The target is a bacterial FeS cluster biogenesis domain-containing protein: MSIEEVEKQIQVINTYLSKCLWMDFEFIRMDGGDIVIAGRIDTSYDEFAINIEFGTPFYISSLLSWHLDDSKLFIKLIVGEEKQKIDDEYQIEKGNYIFTINAEGFGTAPIVIASKNIKVEIVNQNPF

The starting binder is a nanobody: EVQLVESGGGVVQPGRSLRLSCAASGFTFSDYYMHWVRQAPGKGLEWIGNIYYSGITDYNPSLKSLVTISRDDSTNTLYLQMNSLRAEDTAIYYCAREDLSGLSLDLLEMLGSWGKGTLVTVSS

The two are predicted to dock like this:
């Protein structure tokens, strides 16, 4: 997956979530070589509003569930010297992109995912 | 040493447009994501947006209709186009380079290198 394709997925995710007043995230799948994070607007709904799939994942350090922090961008790609430092420190194999995800709250450990692919599915186009 | 130098600020009438520039040096500009941030008098920092390698941008939703960020890797220059300026757009405008070594998306920690800023005053 090219870096331009990854950046497009990140832009779509951040644009969508920047319009959301609240959202609760959780992991819904960790099988078949994929990790899926899903956001739910209201606990009364069974359906998720957004699904984010990390294809061919290599590394994860995350909360099991978290709240959207609407004061910051939701997801960023780690690039440059910082990427190499994390690759070396966490022994991440070549060909992985490294993502950091923002969660609400002080003292929360950063969410970090390394994978070869990322894909967003927006299920509810107009969440608010 | 990383240097970011904003220019193009000044006094402008309401309803006018203005383009700010940021000249970058001391690093490989094309290897970094870049941001614009502003600070109005008596207010905190307000993130405007960022730009990726491919030219894809993220914007503060409250400002998206008013601004466009672009970059020119051949001249190591970041741009901010602002349209239909209003008195509330009076601020110091900063160019900043993204640094995620601390894995924090907090604005002050995420943006490790800043310019000195350029003042934009929109007269009412």
């Amino acid at each position: 997956m090219s870096i331009e394709e990854v950046e497009k997925q990140i832009q779509v995710i951040n644009t969508y979530l920047s319009k959301c007043l609240w959202m609760d995230f959780e992991f819904i799948r960790m099988d078949g070589g994929d990790i899926v994070i899903a956001g739910r607007i209201d606990t009364s709904y069974d359906e998720f509003a957004i699904n984010i799939e990390f294809g061919t994942p290599f590394y994860i350090s995350s909360l099991l569930s978290w709240h959207l922090d609407d004061s910051k961008l939701f997801i960023k790609l780690i690039v440059g010297e910082e990427k190499q430092k994390i690759d070396d420190e966490y022994q991440i194999e070549k060909g992985n992109y490294i993502f950091t995800i923002n969660a609400e709250g002080f003292g929360t450990a950063p969410i970090v995912i390394a994978s070869k692919n990322i894909k967003v599915e927006i299920v509810n186009q107009n969440p608010f | 040493e990383v240097q970011l130098v904003e220019s193009g600020g000044g006094v402008v009438q309401p309803g006018r447009s203005l383009r700010l520039s940021c000249a970058a040096s001391g690093f490989t500009f094309s290897d970094y994501y870049m941001h614009w941030v502003r600070q109005a008098p008596g207010k905190g920092l307000e993130w405007i947006g960022n730009i990726y390698y491919s030219g894809i941008t993220d914007y503060n939703p409250s400002l998206k209709s008013l601004v466009t960020i672009s970059r020119d890797d051949s001249t190591n220059t970041l741009y901010l186009q602002m349209n239909s300026l209003r008195a509330e757009d009076t601020a110091i405008y900063y160019c900043a380079r993204e640094d995620l070594s601390g894995l924090s998306l907090d604005l002050l920690e995420m943006l490790g290198s800043w310019g000195k800023g350029t003042l934009v005053t929109v007269s009412s």

Residues are numbered sequentially along each chain, not by an antibody scheme. All structures here are predictions, and every change in binding is computed from them rather than measured.

The site has two main parts. A target helix bearing Glu4, Glu7, Lys8 and Gln11 meets the binder's CDR2 loop and Tyr33 of CDR1. Target strands and loops around Lys76, Ile78 and Thr100 receive CDR3. Each candidate is compared with the template, the best design so far.

## Positions 32 and 105

What happens with Tyr32→His in CDR1 and Leu105→Phe in CDR3? The pair is predicted to be beneficial and becomes the template. Leu105 rests on target Lys76, Thr100 and Asn102; the phenyl ring keeps these and also reaches Lys72 through Ile75, Ile101 and Ala109. Tyr32 only grazes the target, and His32 finds no lasting partner. Fuller packing by the ring is the likely explanation, though neither substitution is tested alone.

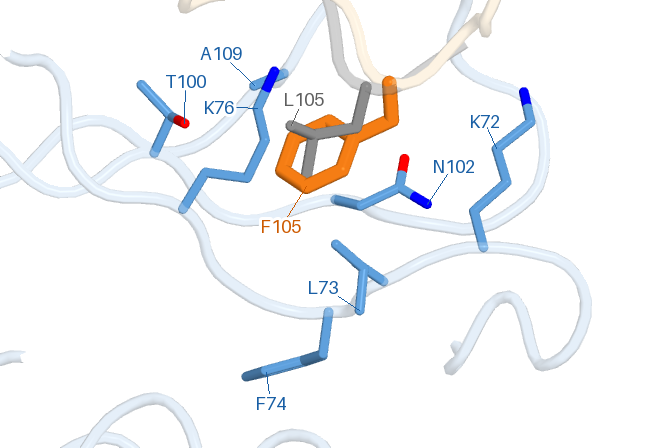
Leu105→Phe among target Leu73, Lys76 and Thr100, with the old side chain gray, the new one orange and target residues blue. Dashes in these pictures mark polar contacts in a single prediction; the description keeps to bonds found in a majority of the models.

## Position 56

How does Ile56→Asn in CDR2 fare? It is predicted to be very harmful. Isoleucine lies against Glu7, Lys8 and Gln11 of the target helix, whereas the asparagine variant cannot be placed reliably on the target. Even polar residues have hydrocarbon stems, and these probably favor a nonpolar neighbor over a small amide.

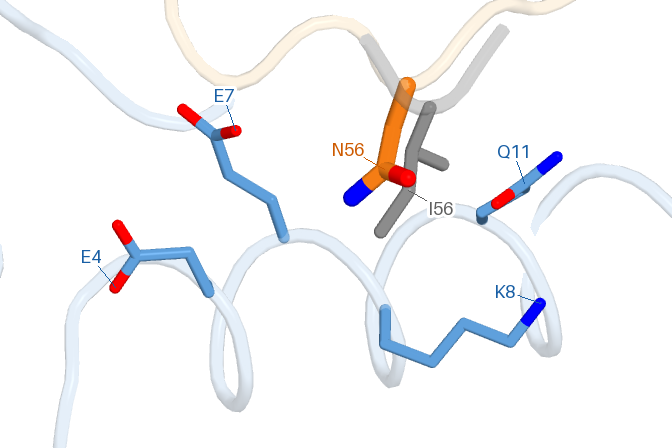
Ile56→Asn beside target Glu7, Lys8 and Gln11.

## Positions 58 and 110

What about Asp58→Tyr in CDR2 with Met110→Asp in CDR3? This candidate scores below the template. Tyr58 hydrogen-bonds to the backbone of target Asn14 and touches Thr15, but gives up the aspartate's packing on Gln11. Asp110 forms a salt bridge with target Lys76, where methionine simply packs. Taking a charge out of water can cost more than a salt bridge repays, although either substitution could be responsible.

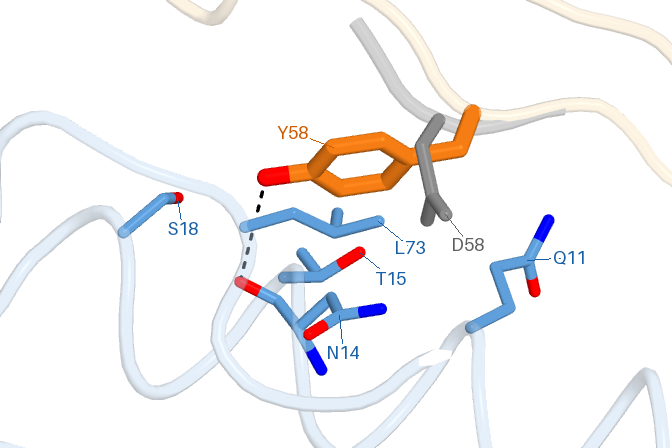
Asp58→Tyr near target Gln11, Asn14, Thr15 and Leu73.

## Position 54

What does Ser54→Lys do in CDR2? It is predicted to be strongly deleterious. Serine sits against target Glu4 and hydrogen-bonds to Glu7 through both backbone and side chain; with lysine, no dependable binding arrangement emerges. A positive charge might seem suited to two glutamates, but the position appears to need a small hydrogen-bonding group.

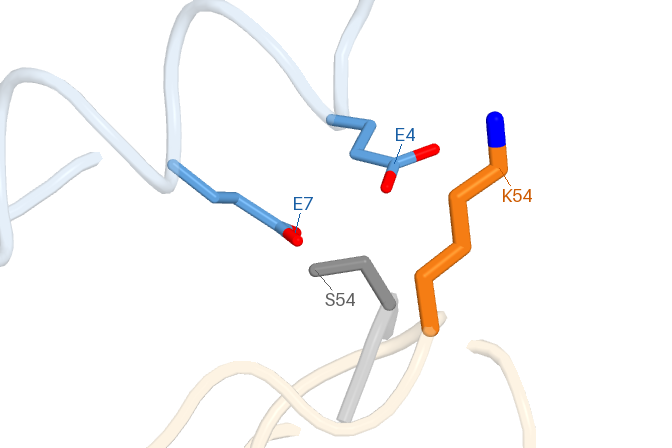
Ser54→Lys laid onto the template's pose, beside target Glu4 and Glu7.

## Position 53

And next door, what follows from Tyr53→Leu? It is predicted to be helpful and is carried forward. Both residues touch target Val79 and bond to Glu7 through the backbone, so local contacts do not explain the gain. Elsewhere, binder Thr57 and Asp58 gain hydrogen bonds to target Gln11, and Phe105 gains one to the backbone of target Leu73, while some packing is lost. The smaller side chain may let the binder settle differently.

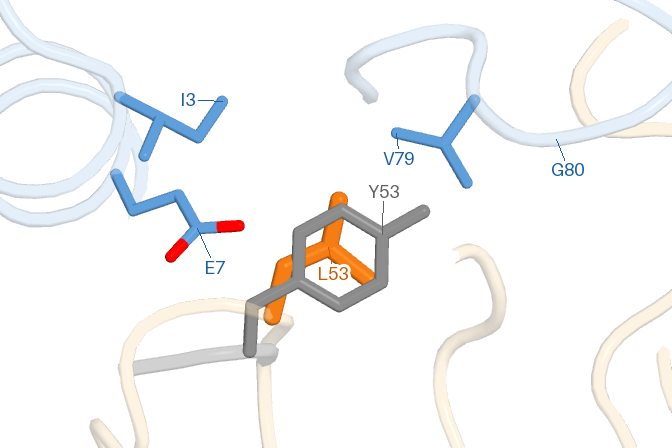
Tyr53→Leu with target Ile3, Glu7 and Val79.

## Positions 31 and 54

Where do Asp31→Gly in CDR1 and Ser54→Leu in CDR2 leave the design? It scores far below the template. Gly31 preserves the backbone hydrogen bond to target Gly80. Leu54 still touches target Glu4 but loses both of serine's bonds to Glu7. Together with the lysine result, this points to position 54, though glycine's flexibility may contribute.

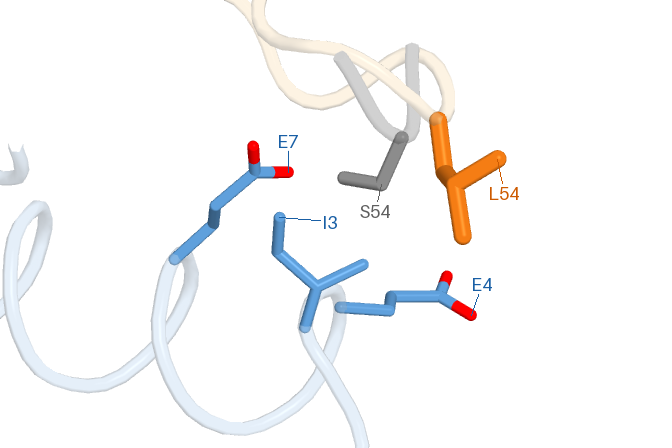
Ser54→Leu beside target Ile3, Glu4 and Glu7.

## Positions 31 and 33

How does CDR1 respond to Asp31→Leu and Tyr33→Gln? The combination is predicted to be harmful. Tyr33 hydrogen-bonds to target Glu7 and lies against both it and Val79, while glutamine merely brushes Leu77. Position 31 also loses its backbone bond to target Gly80. The loop thus gives up attachments at both positions, and their costs cannot be separated.

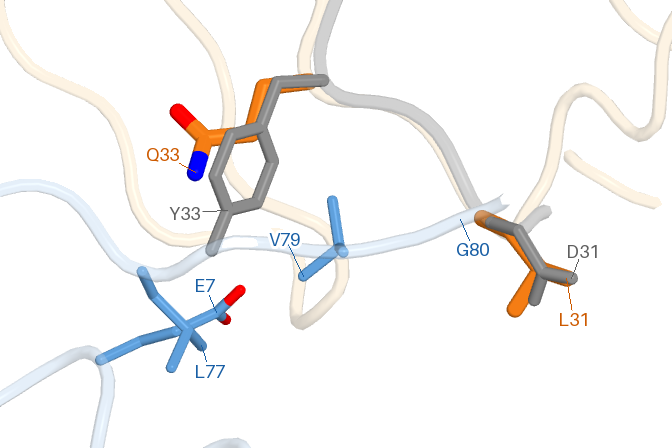
Tyr33→Gln and Asp31→Leu near target Glu7, Leu77, Val79 and Gly80.

## Position 52

What is the effect of Tyr52→Glu in CDR2? It is predicted to be neutral, and the template stays. Glutamate contacts target Glu7 as tyrosine does, but brings like charges together. Binder Leu53 picks up target Ile3, while Asp58 loses its bond to target Gln11. These shifts may balance, or water may screen the repulsion.

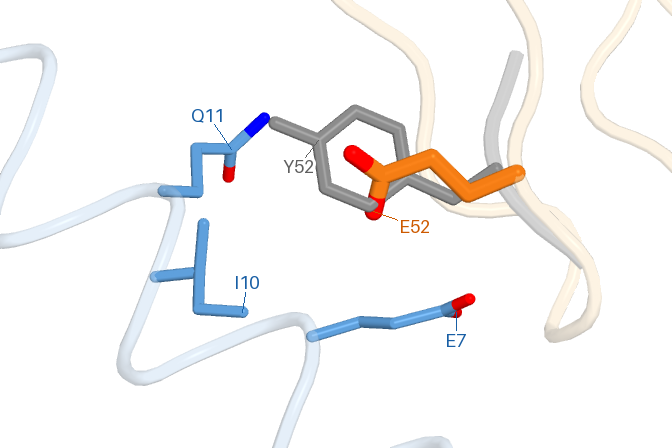
Tyr52→Glu with target Glu7, Ile10 and Gln11.

## Positions 53 and 103

What comes of two aromatic rings, Leu53→Tyr in CDR2 and Leu103→Phe in CDR3? The candidate scores below the template. Tyr53 adds contact with target Ile3 and a bond to the Gly80 backbone. Phe103 reaches target Thr100, Pro110 and Val112, where leucine only skims Gly107 and Thr108. More contacts need not mean a better design. Since leucine has already outscored tyrosine at 53, that reversal may explain the loss, leaving the effect of Phe103 uncertain.

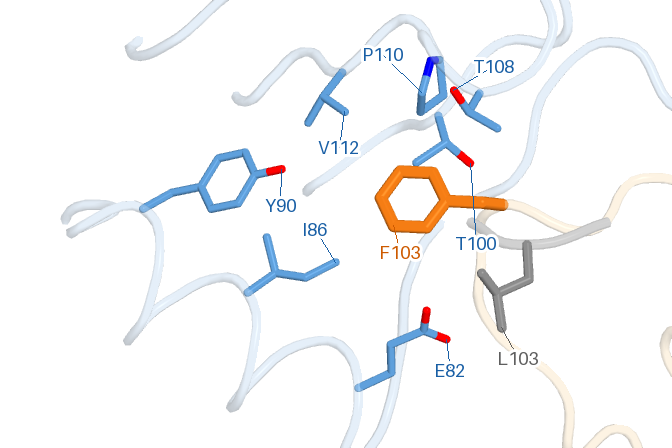
Leu103→Phe among target Thr100, Thr108, Pro110 and Val112.

## Position 103

What of Leu103→Gln on its own? It is predicted to be highly deleterious, and the model finds no convincing way to seat the binder. Leucine's faint contacts with target Gly107 and Thr108 do not account for so large an effect. A hydrophobic residue here may help CDR3 hold its shape.

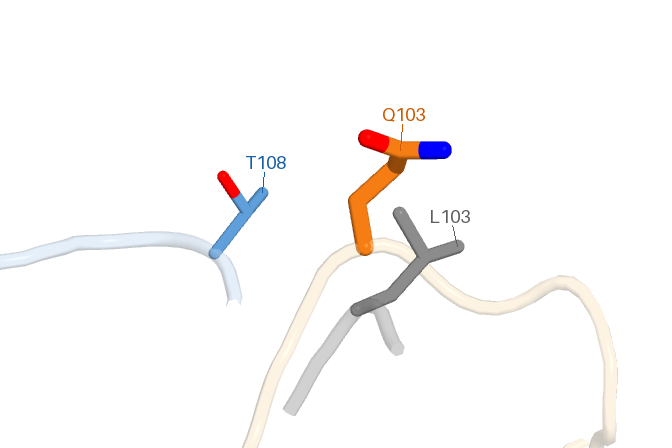
Leu103→Gln laid onto the template's pose, near target Thr108.

## Position 107

How does CDR3 take Leu107→Pro? The substitution is predicted to be harmless, but is not adopted. Leucine leans on target Leu73, and proline makes no persistent contact. That packing seems dispensable, and the loop apparently accommodates proline's restricted backbone.

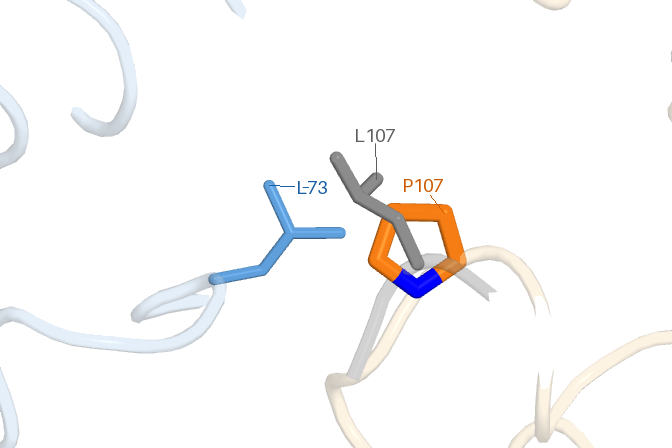
Leu107→Pro beside target Leu73.

## Position 106

What difference does Asp106→Glu make in CDR3? It scores about level with the template, which is retained. Aspartate hardly reaches target Lys72, while the longer glutamate lies against it and forms a salt bridge. Pairing two flexible charged side chains may cost about as much in freedom and hydration as it returns.

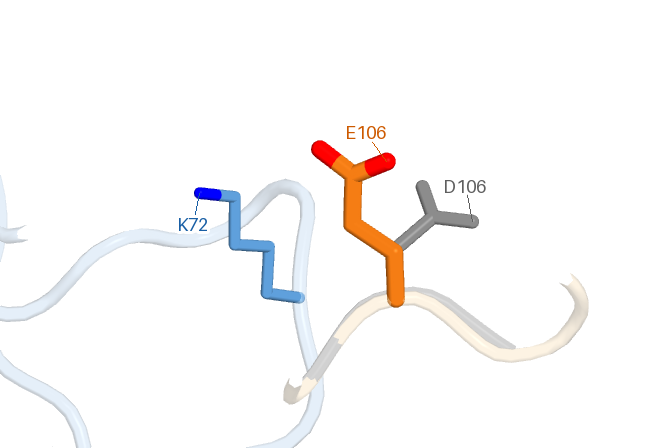
Asp106→Glu beside target Lys72.

## Position 98

And the opposite exchange in the same loop, Glu98→Asp? It scores far below the template. The salt bridge to target Lys76 survives, but binder Phe105 loses its backbone bond to target Leu73, and Leu107 and Met110 lose their packing on that residue. New contacts form elsewhere, including with target Gly107 and Ala109. The shorter side chain plausibly pulls CDR3 out of position to reach the lysine.

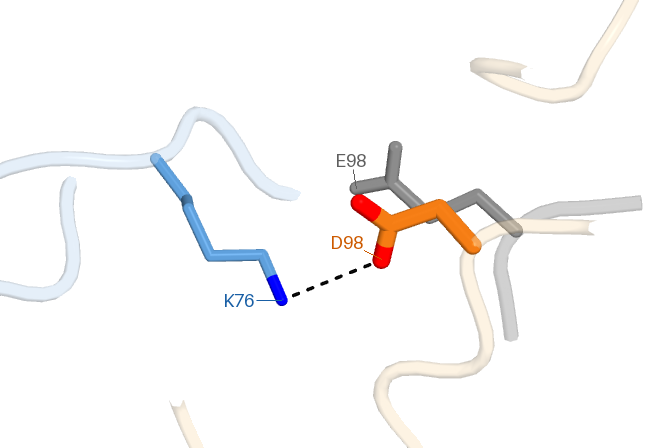
Glu98→Asp beside target Lys76.

## Positions 58 and 100

What results from Asp58→Asn in CDR2 with Leu100→Ser in CDR3? The pair is predicted to be beneficial and becomes the template. Asn58 keeps the hydrogen bond to target Gln11 without the negative charge. Leu100 has only glancing contact with target Lys76 and Glu82, whereas serine settles against Ile78, and binder Ser101 now meets Glu82. CDR3 may fit more closely, even though its Asp99 also nears that glutamate, but the gain could come from either substitution.

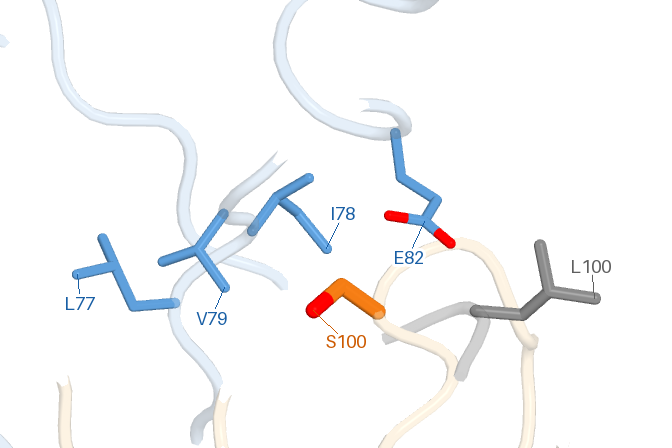
Leu100→Ser near target Leu77, Ile78, Val79 and Glu82.

## Positions 56 and 58

How do Ile56→Glu and Asn58→Tyr fare together in CDR2? They are predicted to be deleterious. Glu56 keeps contact with target Lys8, loses Glu7 and Gln11, and puts its charge near Glu4. Tyr58 trades the bond to target Gln11 for packing on Asn14, Thr15 and Leu73, and binder Thr57 also releases Gln11. A looser hold on the helix is the probable cause, with each substitution's share unknown.

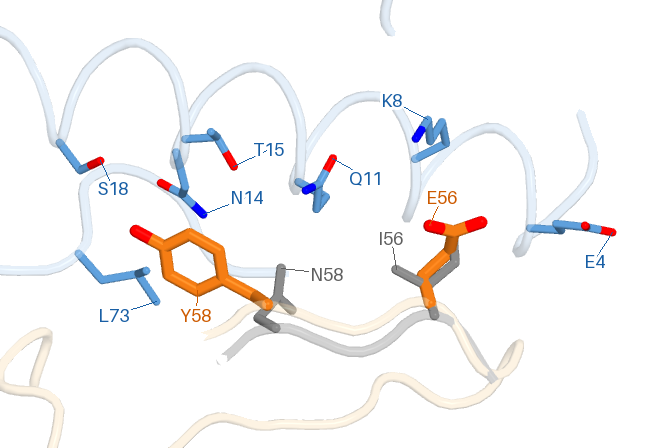
Ile56→Glu and Asn58→Tyr near target Glu4, Lys8, Gln11 and Asn14.

## What the target wants

The best design overall carries Tyr32→His, Tyr53→Leu, Asp58→Asn, Leu100→Ser and Leu105→Phe, and scores far above the start with a confidently predicted interface: EVQLVESGGGVVQPGRSLRLSCAASGFTFSDHYMHWVRQAPGKGLEWIGNIYLSGITNYNPSLKSLVTISRDDSTNTLYLQMNSLRAEDTAIYYCAREDSSGLSFDLLEMLGSWGKGTLVTVSS

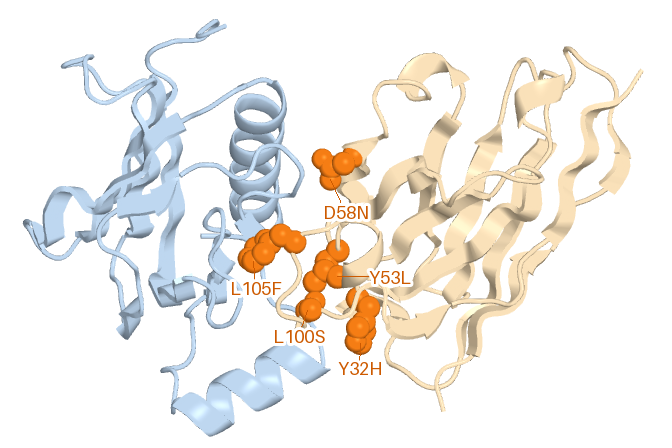
The final complex, with the target pale blue, the binder pale orange and side chains that differ from the start as orange spheres.

Along the target helix, the predictions favor hydrogen bonds to Glu7 from the binder's small Ser54 and aromatic Tyr33, with nonpolar Ile56 lying alongside. They prefer leucine to tyrosine at binder position 53. At 58, the favored designs have a compact polar residue that bonds to target Gln11.

Across the strands, they favor a CDR3 with Glu98 long enough to reach target Lys76, a hydrophobic Leu103, and Phe105 spread over the patch around target Leu73 and Thr100. Phe105, like His32, Asn58 and Ser100, is supported only as half of a pair.

Binder positions 52, 106 and 107 tolerate the substitutions tried. The predictions argue against bulk at 54, polar replacements at 56 or 103, and a shorter acid at 98, and less certainly against tyrosine at 58. An added salt bridge or a larger ring is not in itself enough to improve predicted binding.